The chemical problem at this site is that one partner has to satisfy three kinds of surface. There are strands whose backbone needs hydrogen bonds, hydrophobic side chains that need covering, and a rim rich in arginine and lysine. The target is a lipase/acylhydrolase from Lactococcus fujiensis, and our binder is a 71-residue minibinder. Every structure and binding effect here comes from computation, and none has been measured.

Here is the target: MGRPATQILRKKLEANARKRGIELEINLQGVNGDTTTHAMKRLPQIVRKKADFVFIFFGANDASRYFSVTESEYAKNLSVMIEQLDENKVILISPPYHNDTLDINNRSNTLICRYRATMKKVGQLYDKNVIDLYGAMIASQNPNQYLQDDGLHFSARGYDLLSELMLERIMN

Here is the starting binder: DLLERAYEILRGAGVEVKPSDYKDLAGIAAALNRLDAAGLPEAYDRLDEVYDRMSDEQTDDPNVILLRRRR

Predicted starting complex, target first:
């Protein structure tokens, strides 16, 4: 039967790391539809978990018209996460490209790019590594190859790209 | 099932339990904060394990990914 999308990411990370002689312990702390504001309420439990690297992957839900976390609030929330996770190597992941011709009423790629730019500013301010996932996706002739037919959820190729970018950050 | 296990952990800890405390990941996260504030670390650890399993099994949005290199 179908597996949750986060299990696809786990398997690709494990396989990719194994090719490089690395054994990873992977702990996925996702909640469907969460914004950075929602995550602030569960941040204390995340901080208590031991990890070498913490990847923070928010922005698409924050920009969504349903939640409308402002860019200023998004930046503040990311900053608090970085400060609270001070003992870990934090890497920020930009919100991804999506096919916004299919998601007419929720958010545009133009709006997503404002949150992408805000994330990069926060990363620069705290001297943290970032993954410009949006940029990596649009570097392809066909960025929709990284998406399922709904134009939003990642395809297998999308998770290949994400896992490769994540592993590049932990190898250095 | 993981929801029943969450209920049993909360009830066994002696805290007041409402359905909103264990019906989804958001409820369980709030319950974890209550267990921490109440100084109940054993119940906290058990419920946190349930949370991790639920998130890992049911979630499509990765949000936060924690990696640890072995050795």
């Amino acid at each position: 039967m179908g597996r949750p999308a986060t299990q696809i990411l786990r398997k690709k990370l494990e396989a990719n790391a194994r090719k490089r002689g690395i054994e990873l312990e992977i702990n996925l702390q996702g909640v469907n539809g969460d914004t950075t504001t929602h995550a602030m309420k569960r941040l204390p439990q995340i901080v208590r978990k031991k990890a070498d690297f913490v990847f923070i992957f928010f922005g698409a839900n924050d920009a969504s018209r349903y939640f409308s976390v402002t860019e200023s609030e998004y930046a503040k929330n990311l900053s608090v996460m970085i400060e609270q996770l001070d003992e870990n190597k934090v890497i920020l992941i930009s919100p991804p490209y999506h096919n916004d011709t299919l998601d007419i009423n929720n958010r545009s790629n133009t709006l997503i790019c404002r949150y992408r730019a805000t994330m990069k500013k926060v990363g620069q301010l705290y001297d943290k590594n970032v993954i410009d996932l949006y940029g990596a996706m649009i570097a392809s002739q066909n960025p929709n190859q990284y998406l399922q037919d709904d134009g939003l959820h990642f395809s297998a190729r999308g998770y290949d790209l994400l896992s490769e970018l994540m592993l590049e950050r932990i190898m250095n | 099932d993981l929801l029943e296990r969450a209920y049993e952990i909360l009830r066994g800890a002696g805290v007041e339990v409402k359905p909103s405390d264990y019906k989804d990941l958001a409820g369980i996260a709030a319950a974890l904060n209550r267990l921490d504030a109440a100084g109940l670390p054993e119940a906290y650890d058990r419920l946190d394990e349930v949370y991790d399993r639920m998130s890992d099994e049911q979630t499509d949005d990765p949000n936060v990914i924690l990696l640890r290199r072995r050795r």

The binder's tail, from Val64 onward, forms a strand that pairs with the target's backbone on both sides. The loop before it runs past target Thr6, Gly30 and Asn32, while two binder helices face target Gln45, Arg48 and Lys49. Each round mutates the best design so far, which we call the baseline.

We begin with Ile65Ala + Arg68Tyr, a change predicted to be neutral for binding. Alanine gives up the isoleucine's packing against target Leu28, Phe55 and Met166, while tyrosine gains contact with target Glu25 and Ala51 and a hydrogen bond to the Lys49 backbone. Both positions keep their strand pairing. Loss and gain may cancel, or neither may matter much, and the baseline stays.

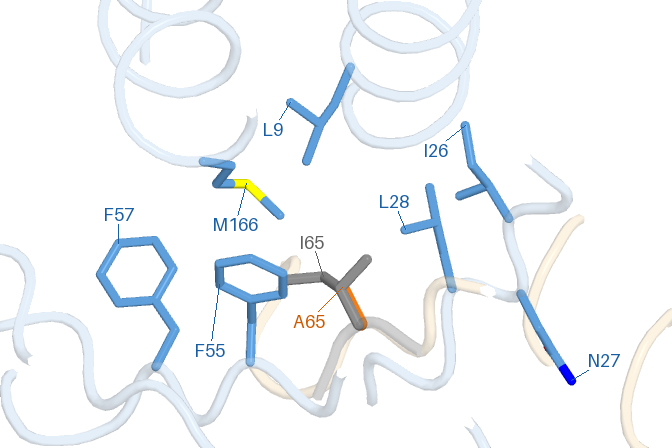
Ile65Ala near target Leu28, Phe55 and Met166, with the old side chain in gray, the new one in orange and target residues in blue. Here and below, any dashes link polar atoms that lie close in one sampled model; some don't hold up in repeat predictions, and the text doesn't count them.

In round two the binder carries Asp56His + Arg69Met, and its predicted affinity matches the baseline. Histidine trades a salt bridge with target Arg10 for packing and a backbone hydrogen bond at target Leu28. Methionine lies against target Ile22 and Phe53 just as arginine did, which suggests that this contact uses arginine's hydrocarbon stem more than its charge. We keep neither mutation.

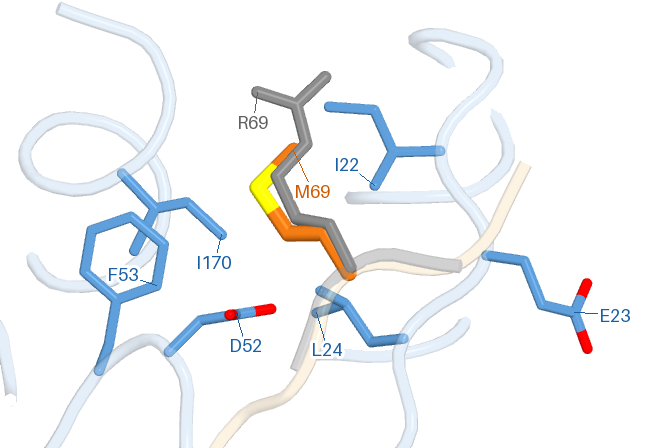
Arg69Met beside target Ile22, Asp52 and Phe53.

After Ala29Ser + Arg68Lys, the modelled interface is plausibly more stable. The alanine only grazed the target, whereas serine's hydroxyl makes a hydrogen bond to target Gln45. Lysine retains the backbone pairing with target Glu25 and adds packing against that residue, Ala51 and Asp52. Either could be responsible, and both enter the baseline.

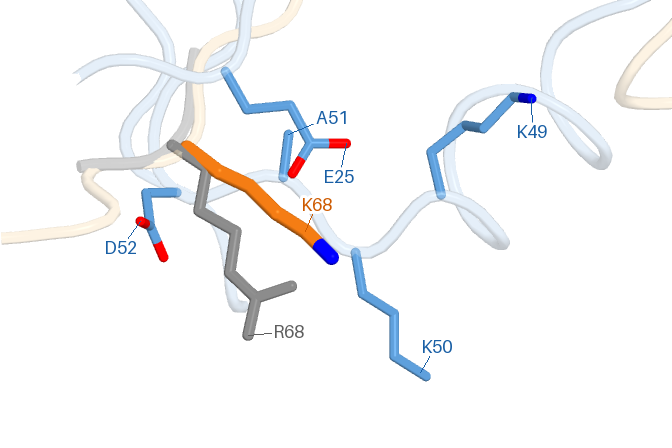
Arg68Lys among target Glu25, Ala51 and Asp52.

Round four brings Thr59Ser + Lys68Arg, which in the model appears to be neutral. Serine loses threonine's packing on target Thr6 and its hydrogen bond to Asn32, but stays bonded to Thr6 and Gly30. Arginine lets go of target Ala51 and Asp52. That small apparent cost hints that Ser29 mattered more than Lys68 in the previous round. The baseline is unchanged.

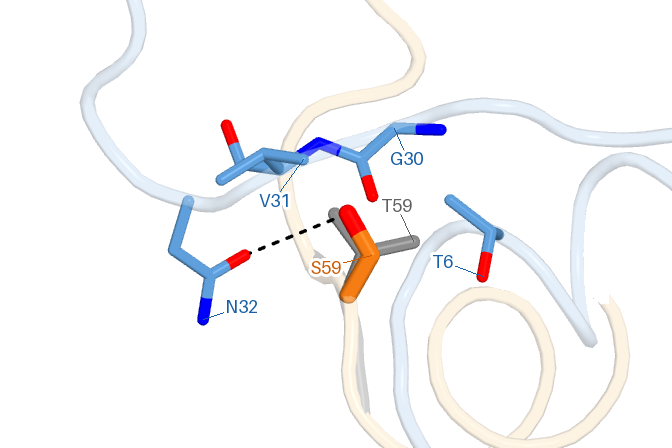
Thr59Ser with target Thr6, Gly30, Val31 and Asn32.

Against the baseline, Leu66Phe + Leu67Phe is predicted to give a poorer binder. Yet both rings touch more of the target: Phe66 adds target Ile46, and Phe67 adds target Leu13, Leu24 and Met166, among others. Meanwhile, binder Pro62 loses its packing on target Phe57, and binder Val64 on target Gln29. Perhaps the rings are too bulky and displace their neighbours, so a wider contact need not be a better fit. Both leucines stay.

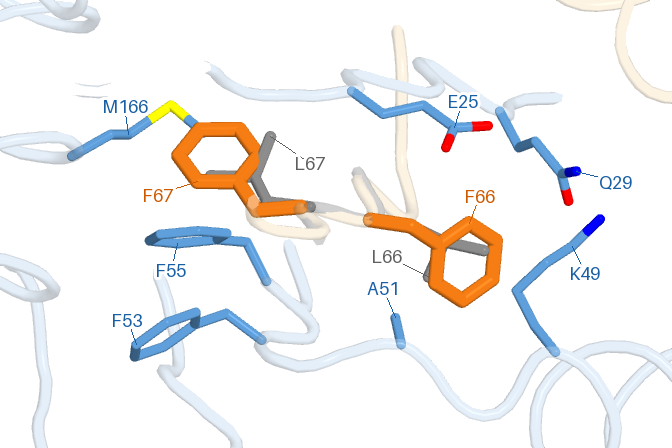
Leu66Phe + Leu67Phe near target Gln29, Lys49, Phe53, Phe55 and Met166.

Next, the Tyr51Trp + Val64Glu change is predicted to help binding. The tyrosine rested on target Gln29 and Gln45; tryptophan's broader ring keeps Gln29 and reaches Val31 and Arg42 instead of Gln45. Glutamate preserves the valine's packing, including on target Ile46 and Phe58, and adds a salt bridge to that same Arg42. We cannot divide the credit here, and we carry both forward.

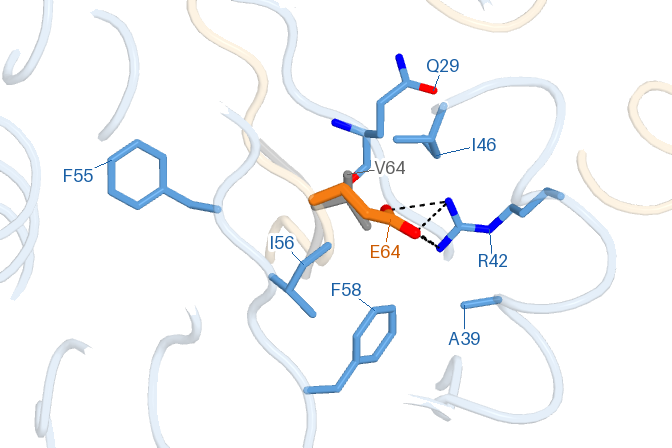
Val64Glu among target Gln29, Arg42, Ile46 and Phe58.

With Pro41Phe + Asp48Ser on the binder, predicted affinity falls below the baseline. Phenylalanine settles against target Arg48, which the proline hardly reached, and serine turns a salt bridge with target Lys49 into a hydrogen bond. The lost charge might matter, or the proline might help shape the binder's helix. The contacts do not decide between these, and we drop the pair.

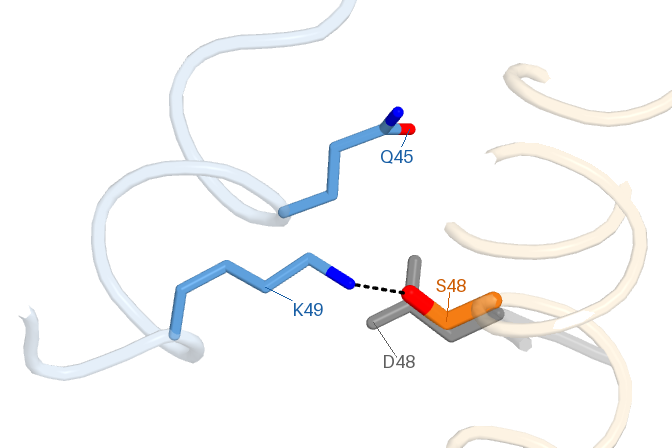
Asp48Ser beside target Gln45 and Lys49.

In round eight, Leu66Tyr + Arg69His leaves the modelled interface plausibly less stable. Tyrosine touches target Gln29 but loses Ile46, and histidine no longer packs on target Ile22. Next door, binder Ile65 comes off target Phe55. Again a ring at binder position 66 coincides with a neighbour losing contact, which suggests crowding, although the histidine may contribute. The baseline holds.

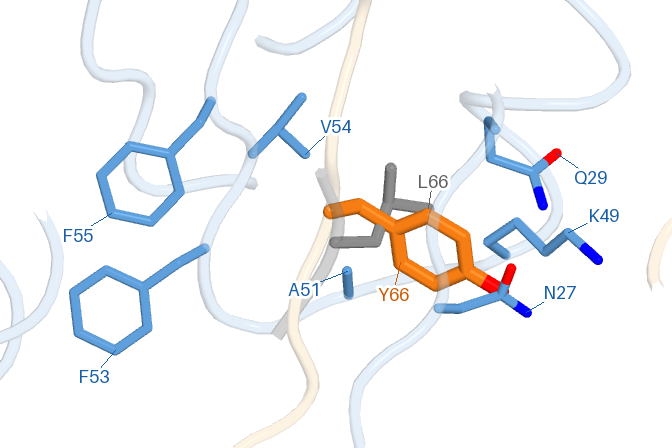
Leu66Tyr near target Asn27, Gln29, Lys49 and Val54.

Asp45Tyr + Ser55His appears, in the model, to compromise binding severely. The aspartate formed a salt bridge with target Arg48, and tyrosine finds no lasting partner. Histidine keeps serine's hydrogen bond to the target Gly30 backbone and presses against Leu28, Gln29 and Gly30, while binder Thr59 loses its packing on target Gly30 and Val31. A lost charge pair and a crowded loop are both reasonable explanations. Neither mutation is kept.

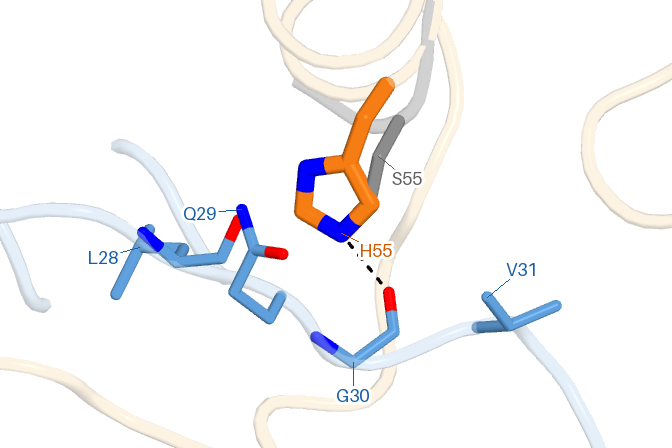
Ser55His against target Leu28, Gln29, Gly30 and Val31.

Compared with the baseline, Asp48Gly + Leu66Phe is predicted to make a much poorer binder. Glycine abandons target Lys49 altogether, and its flexibility generally destabilizes helices. Phenylalanine keeps leucine's contacts and adds target Gln29, but binder Thr59 loses its hydrogen bond to the target Gly30 backbone. A loosened helix may be compounding a poorly fitting ring, and the baseline stands.

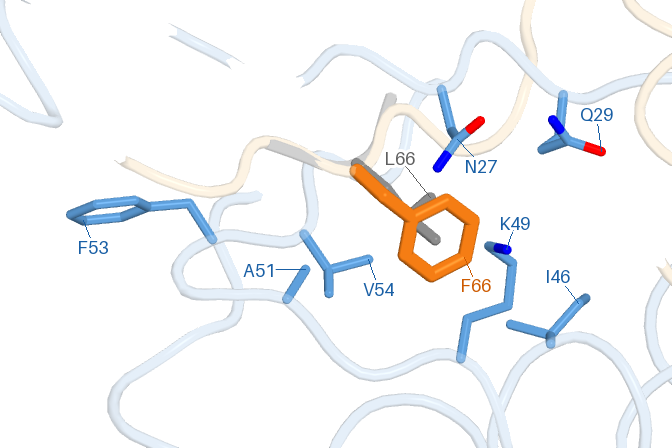
Leu66Phe among target Asn27, Gln29, Ile46, Lys49 and Val54.

In round eleven, the Asp48Ser + Glu64Val change is predicted to strengthen binding. Serine hydrogen-bonds to target Lys49, and valine packs on target Ile46 and Phe58, but the salt bridges to Lys49 and Arg42 are gone. Valine suits a strand and hydrophobic surroundings, which may outweigh the lost charge, and binder Asp56 gains contact with target Gln7. Both mutations join the baseline. In hindsight, Trp51 looks the likelier source of the gain in round six, and Phe41 of the loss in round seven.

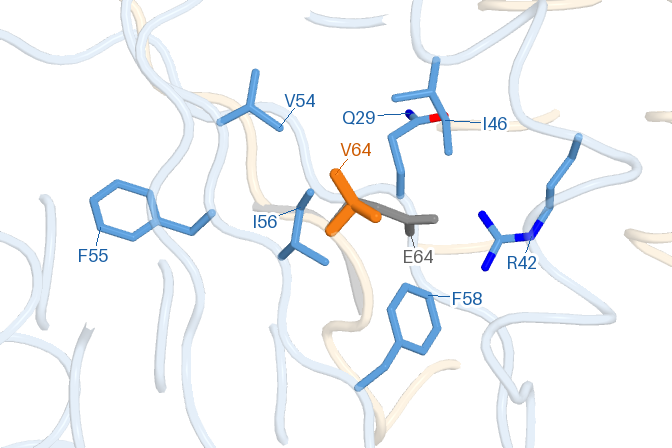
Glu64Val near target Arg42, Ile46 and Phe58.

Now the binder takes Val64Ala + Arg71Glu, and its computed affinity is level with the baseline. Alanine keeps the backbone pairing with target Gln29 but loses Ile46 and Phe58, while binder Leu66 picks up Ile46 and may compensate. The terminal glutamate gives up the pairing with target Glu23. Both positions seem fairly forgiving, and we leave the baseline alone.

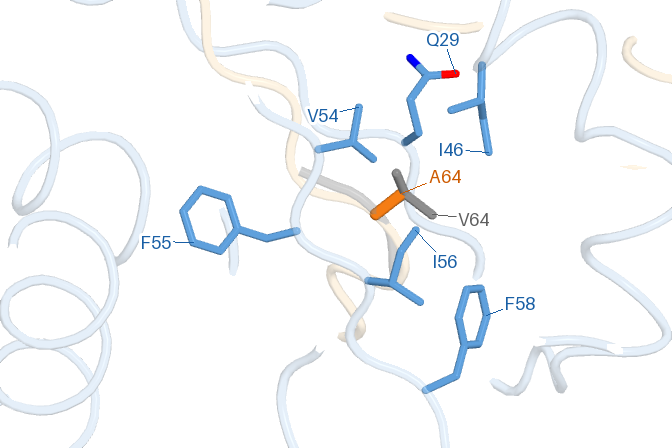
Val64Ala with target Gln29, Ile46 and Phe58.

After Leu25Gly + Asp60Leu, the predicted interface is plausibly far less stable. The model cannot place this binder reliably, so we can reason only from the old contacts. Binder Leu25 covered target Val31, and binder Asp60 hydrogen-bonded to the target Ala5 backbone. Glycine offers no packing and a leucine side chain no hydrogen bond, so either could be at fault. We discard both.

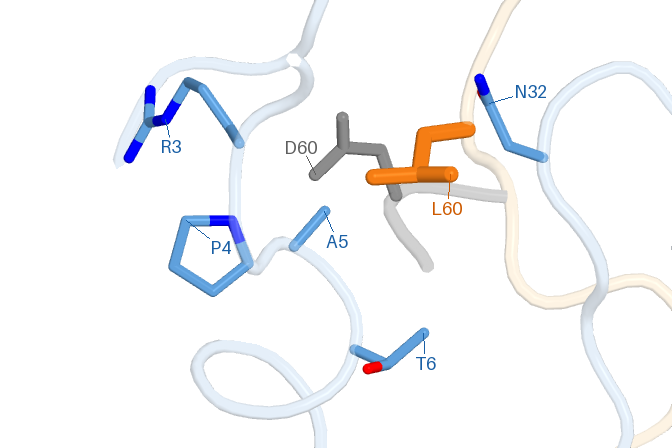
Asp60Leu near target Pro4, Ala5, Thr6 and Asn32.

In the model, Leu25Ser + Leu67Ile appears to weaken binding. Serine scarcely reaches target Val31. Isoleucine keeps the strand pairing and the packing on target Phe55 and Ile170, but exchanges Ile26 for Leu24. Its branch near the backbone may fit less well. The Val31 contact alone is a doubtful explanation, since binder Leu25 also lost it in round three, when the prediction improved. The leucines remain.

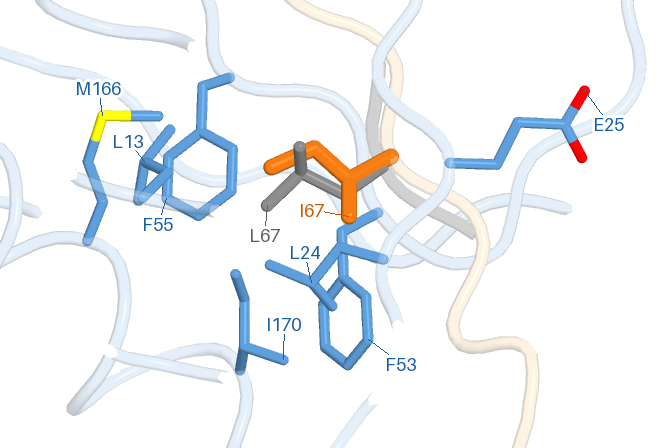
Leu67Ile among target Leu24, Phe53, Phe55 and Ile170.

Relative to the baseline, Gln58Met + Leu66Arg is predicted to leave a far poorer binder. No dependable arrangement of the complex emerges. Binder Gln58 bonded to target Asn32 through its backbone, which methionine could also do. Binder Leu66, however, sat against target Ala51, Val54 and Lys49, so arginine would put a positive charge beside hydrophobic groups and another positive charge. That makes it the likelier culprit, and neither mutation goes forward.

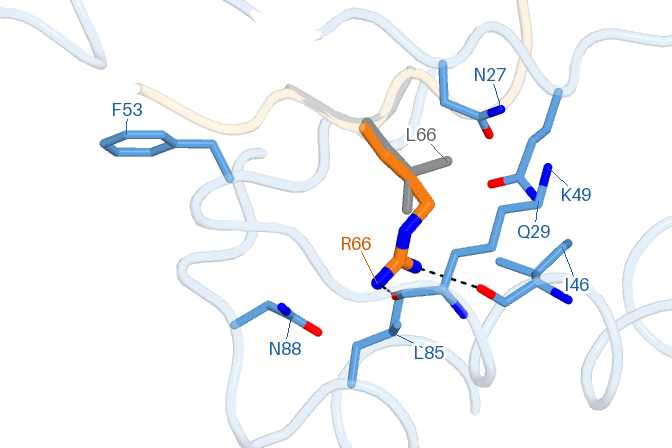
Leu66Arg near target Asn27, Gln29, Ile46 and Lys49.

The Arg69Phe + Arg71Tyr change is predicted to make little difference to binding. Phenylalanine keeps target Ile22 and Phe53 and adds Leu24, while packing on Ile170 replaces a hydrogen bond to that residue's backbone. Tyrosine loses the pairing with target Glu23 and finds nothing steady. As with methionine, binder position 69 seems to accept a hydrophobic substitute without obvious profit. The baseline stays.

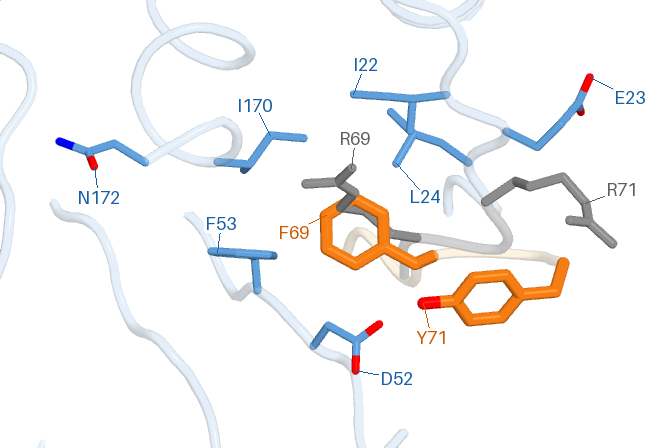
Arg69Phe + Arg71Tyr near target Ile22, Glu23, Leu24, Phe53 and Ile170.

With Trp51Leu + Thr59Asp on the binder, predicted affinity drops far below the baseline. The model again finds no trustworthy placement. Leucine probably cannot span target Gln29, Val31 and Arg42 as tryptophan did. Aspartate would bring a charge where threonine, and serine too, sat against the target Gly30 backbone. Either could disrupt this region, and we keep neither.

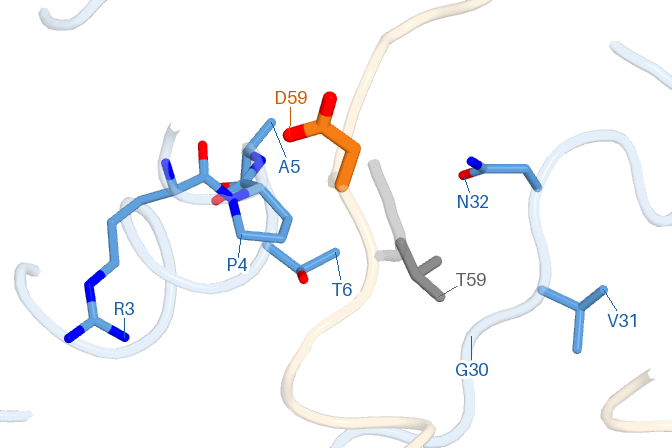
Thr59Asp, laid onto the earlier design's pose, near target Thr6, Gly30, Val31 and Asn32.

After Ser48Asp + Lys68Arg, the modelled interface is plausibly as stable as before. Aspartate restores the salt bridge with target Lys49, and arginine forms one with target Glu25. Water competes strongly for surface charges, which may be why these pairs bring no clear benefit. The baseline is retained.

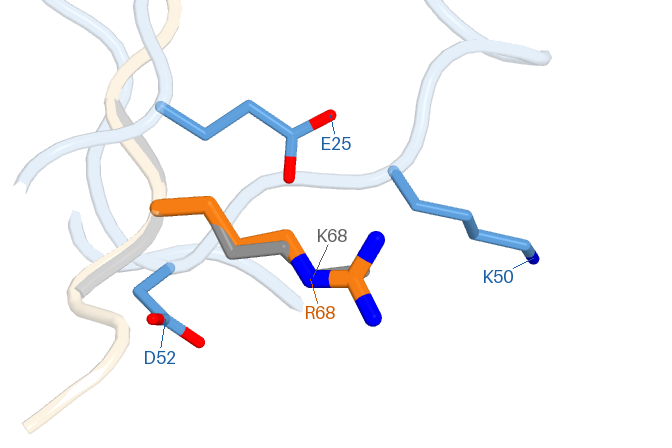
Lys68Arg beside target Glu25, Lys50 and Asp52.

The best design overall is therefore the baseline from round eleven, carrying Ala29Ser + Asp48Ser + Tyr51Trp + Arg68Lys. It is predicted to bind far better than the start, and its interface is modelled with confidence.

Here is its sequence: DLLERAYEILRGAGVEVKPSDYKDLAGISAALNRLDAAGLPEAYDRLSEVWDRMSDEQTDDPNVILLKRRR

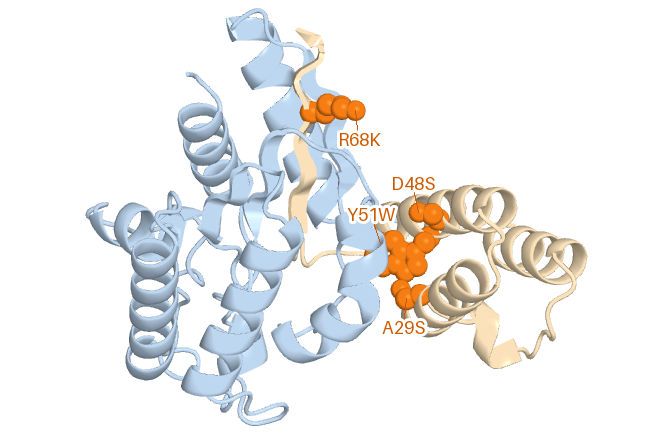
The whole final complex, with the target in pale blue, the binder in pale orange and the side chains that differ from the start as orange spheres.

So what does this target want? Because the mutations came in pairs, our reading of each position is an inference. The predictions favor a binder strand that pairs with the target on both sides and carries leucines at 66 and 67, the first against target Ala51 and Val54, the second against target Phe55 and Ile170. Valine suits binder position 64, over target Ile46 and Phe58. In the binder's loop, they favor threonine or serine at 59 and keeping Asp60 by the target Ala5 backbone.

On the binder's helices, they favor tryptophan at 51, spanning target Gln29, Val31 and Arg42, and serine at 29 for target Gln45. They also support keeping Leu25, Pro41, a small Ser55, and Asp45 opposite target Arg48. Binder position 48 can meet target Lys49 with serine or aspartate, and positions 68, 69 and 71 allow some variety.

The predictions argue against rings or a positive charge at binder position 66, against glycine in these helices, and against bulk or charge beside target Gly30. On this surface, they favor side chains that fit without disturbing the backbone contacts over those that simply add bulk or salt bridges.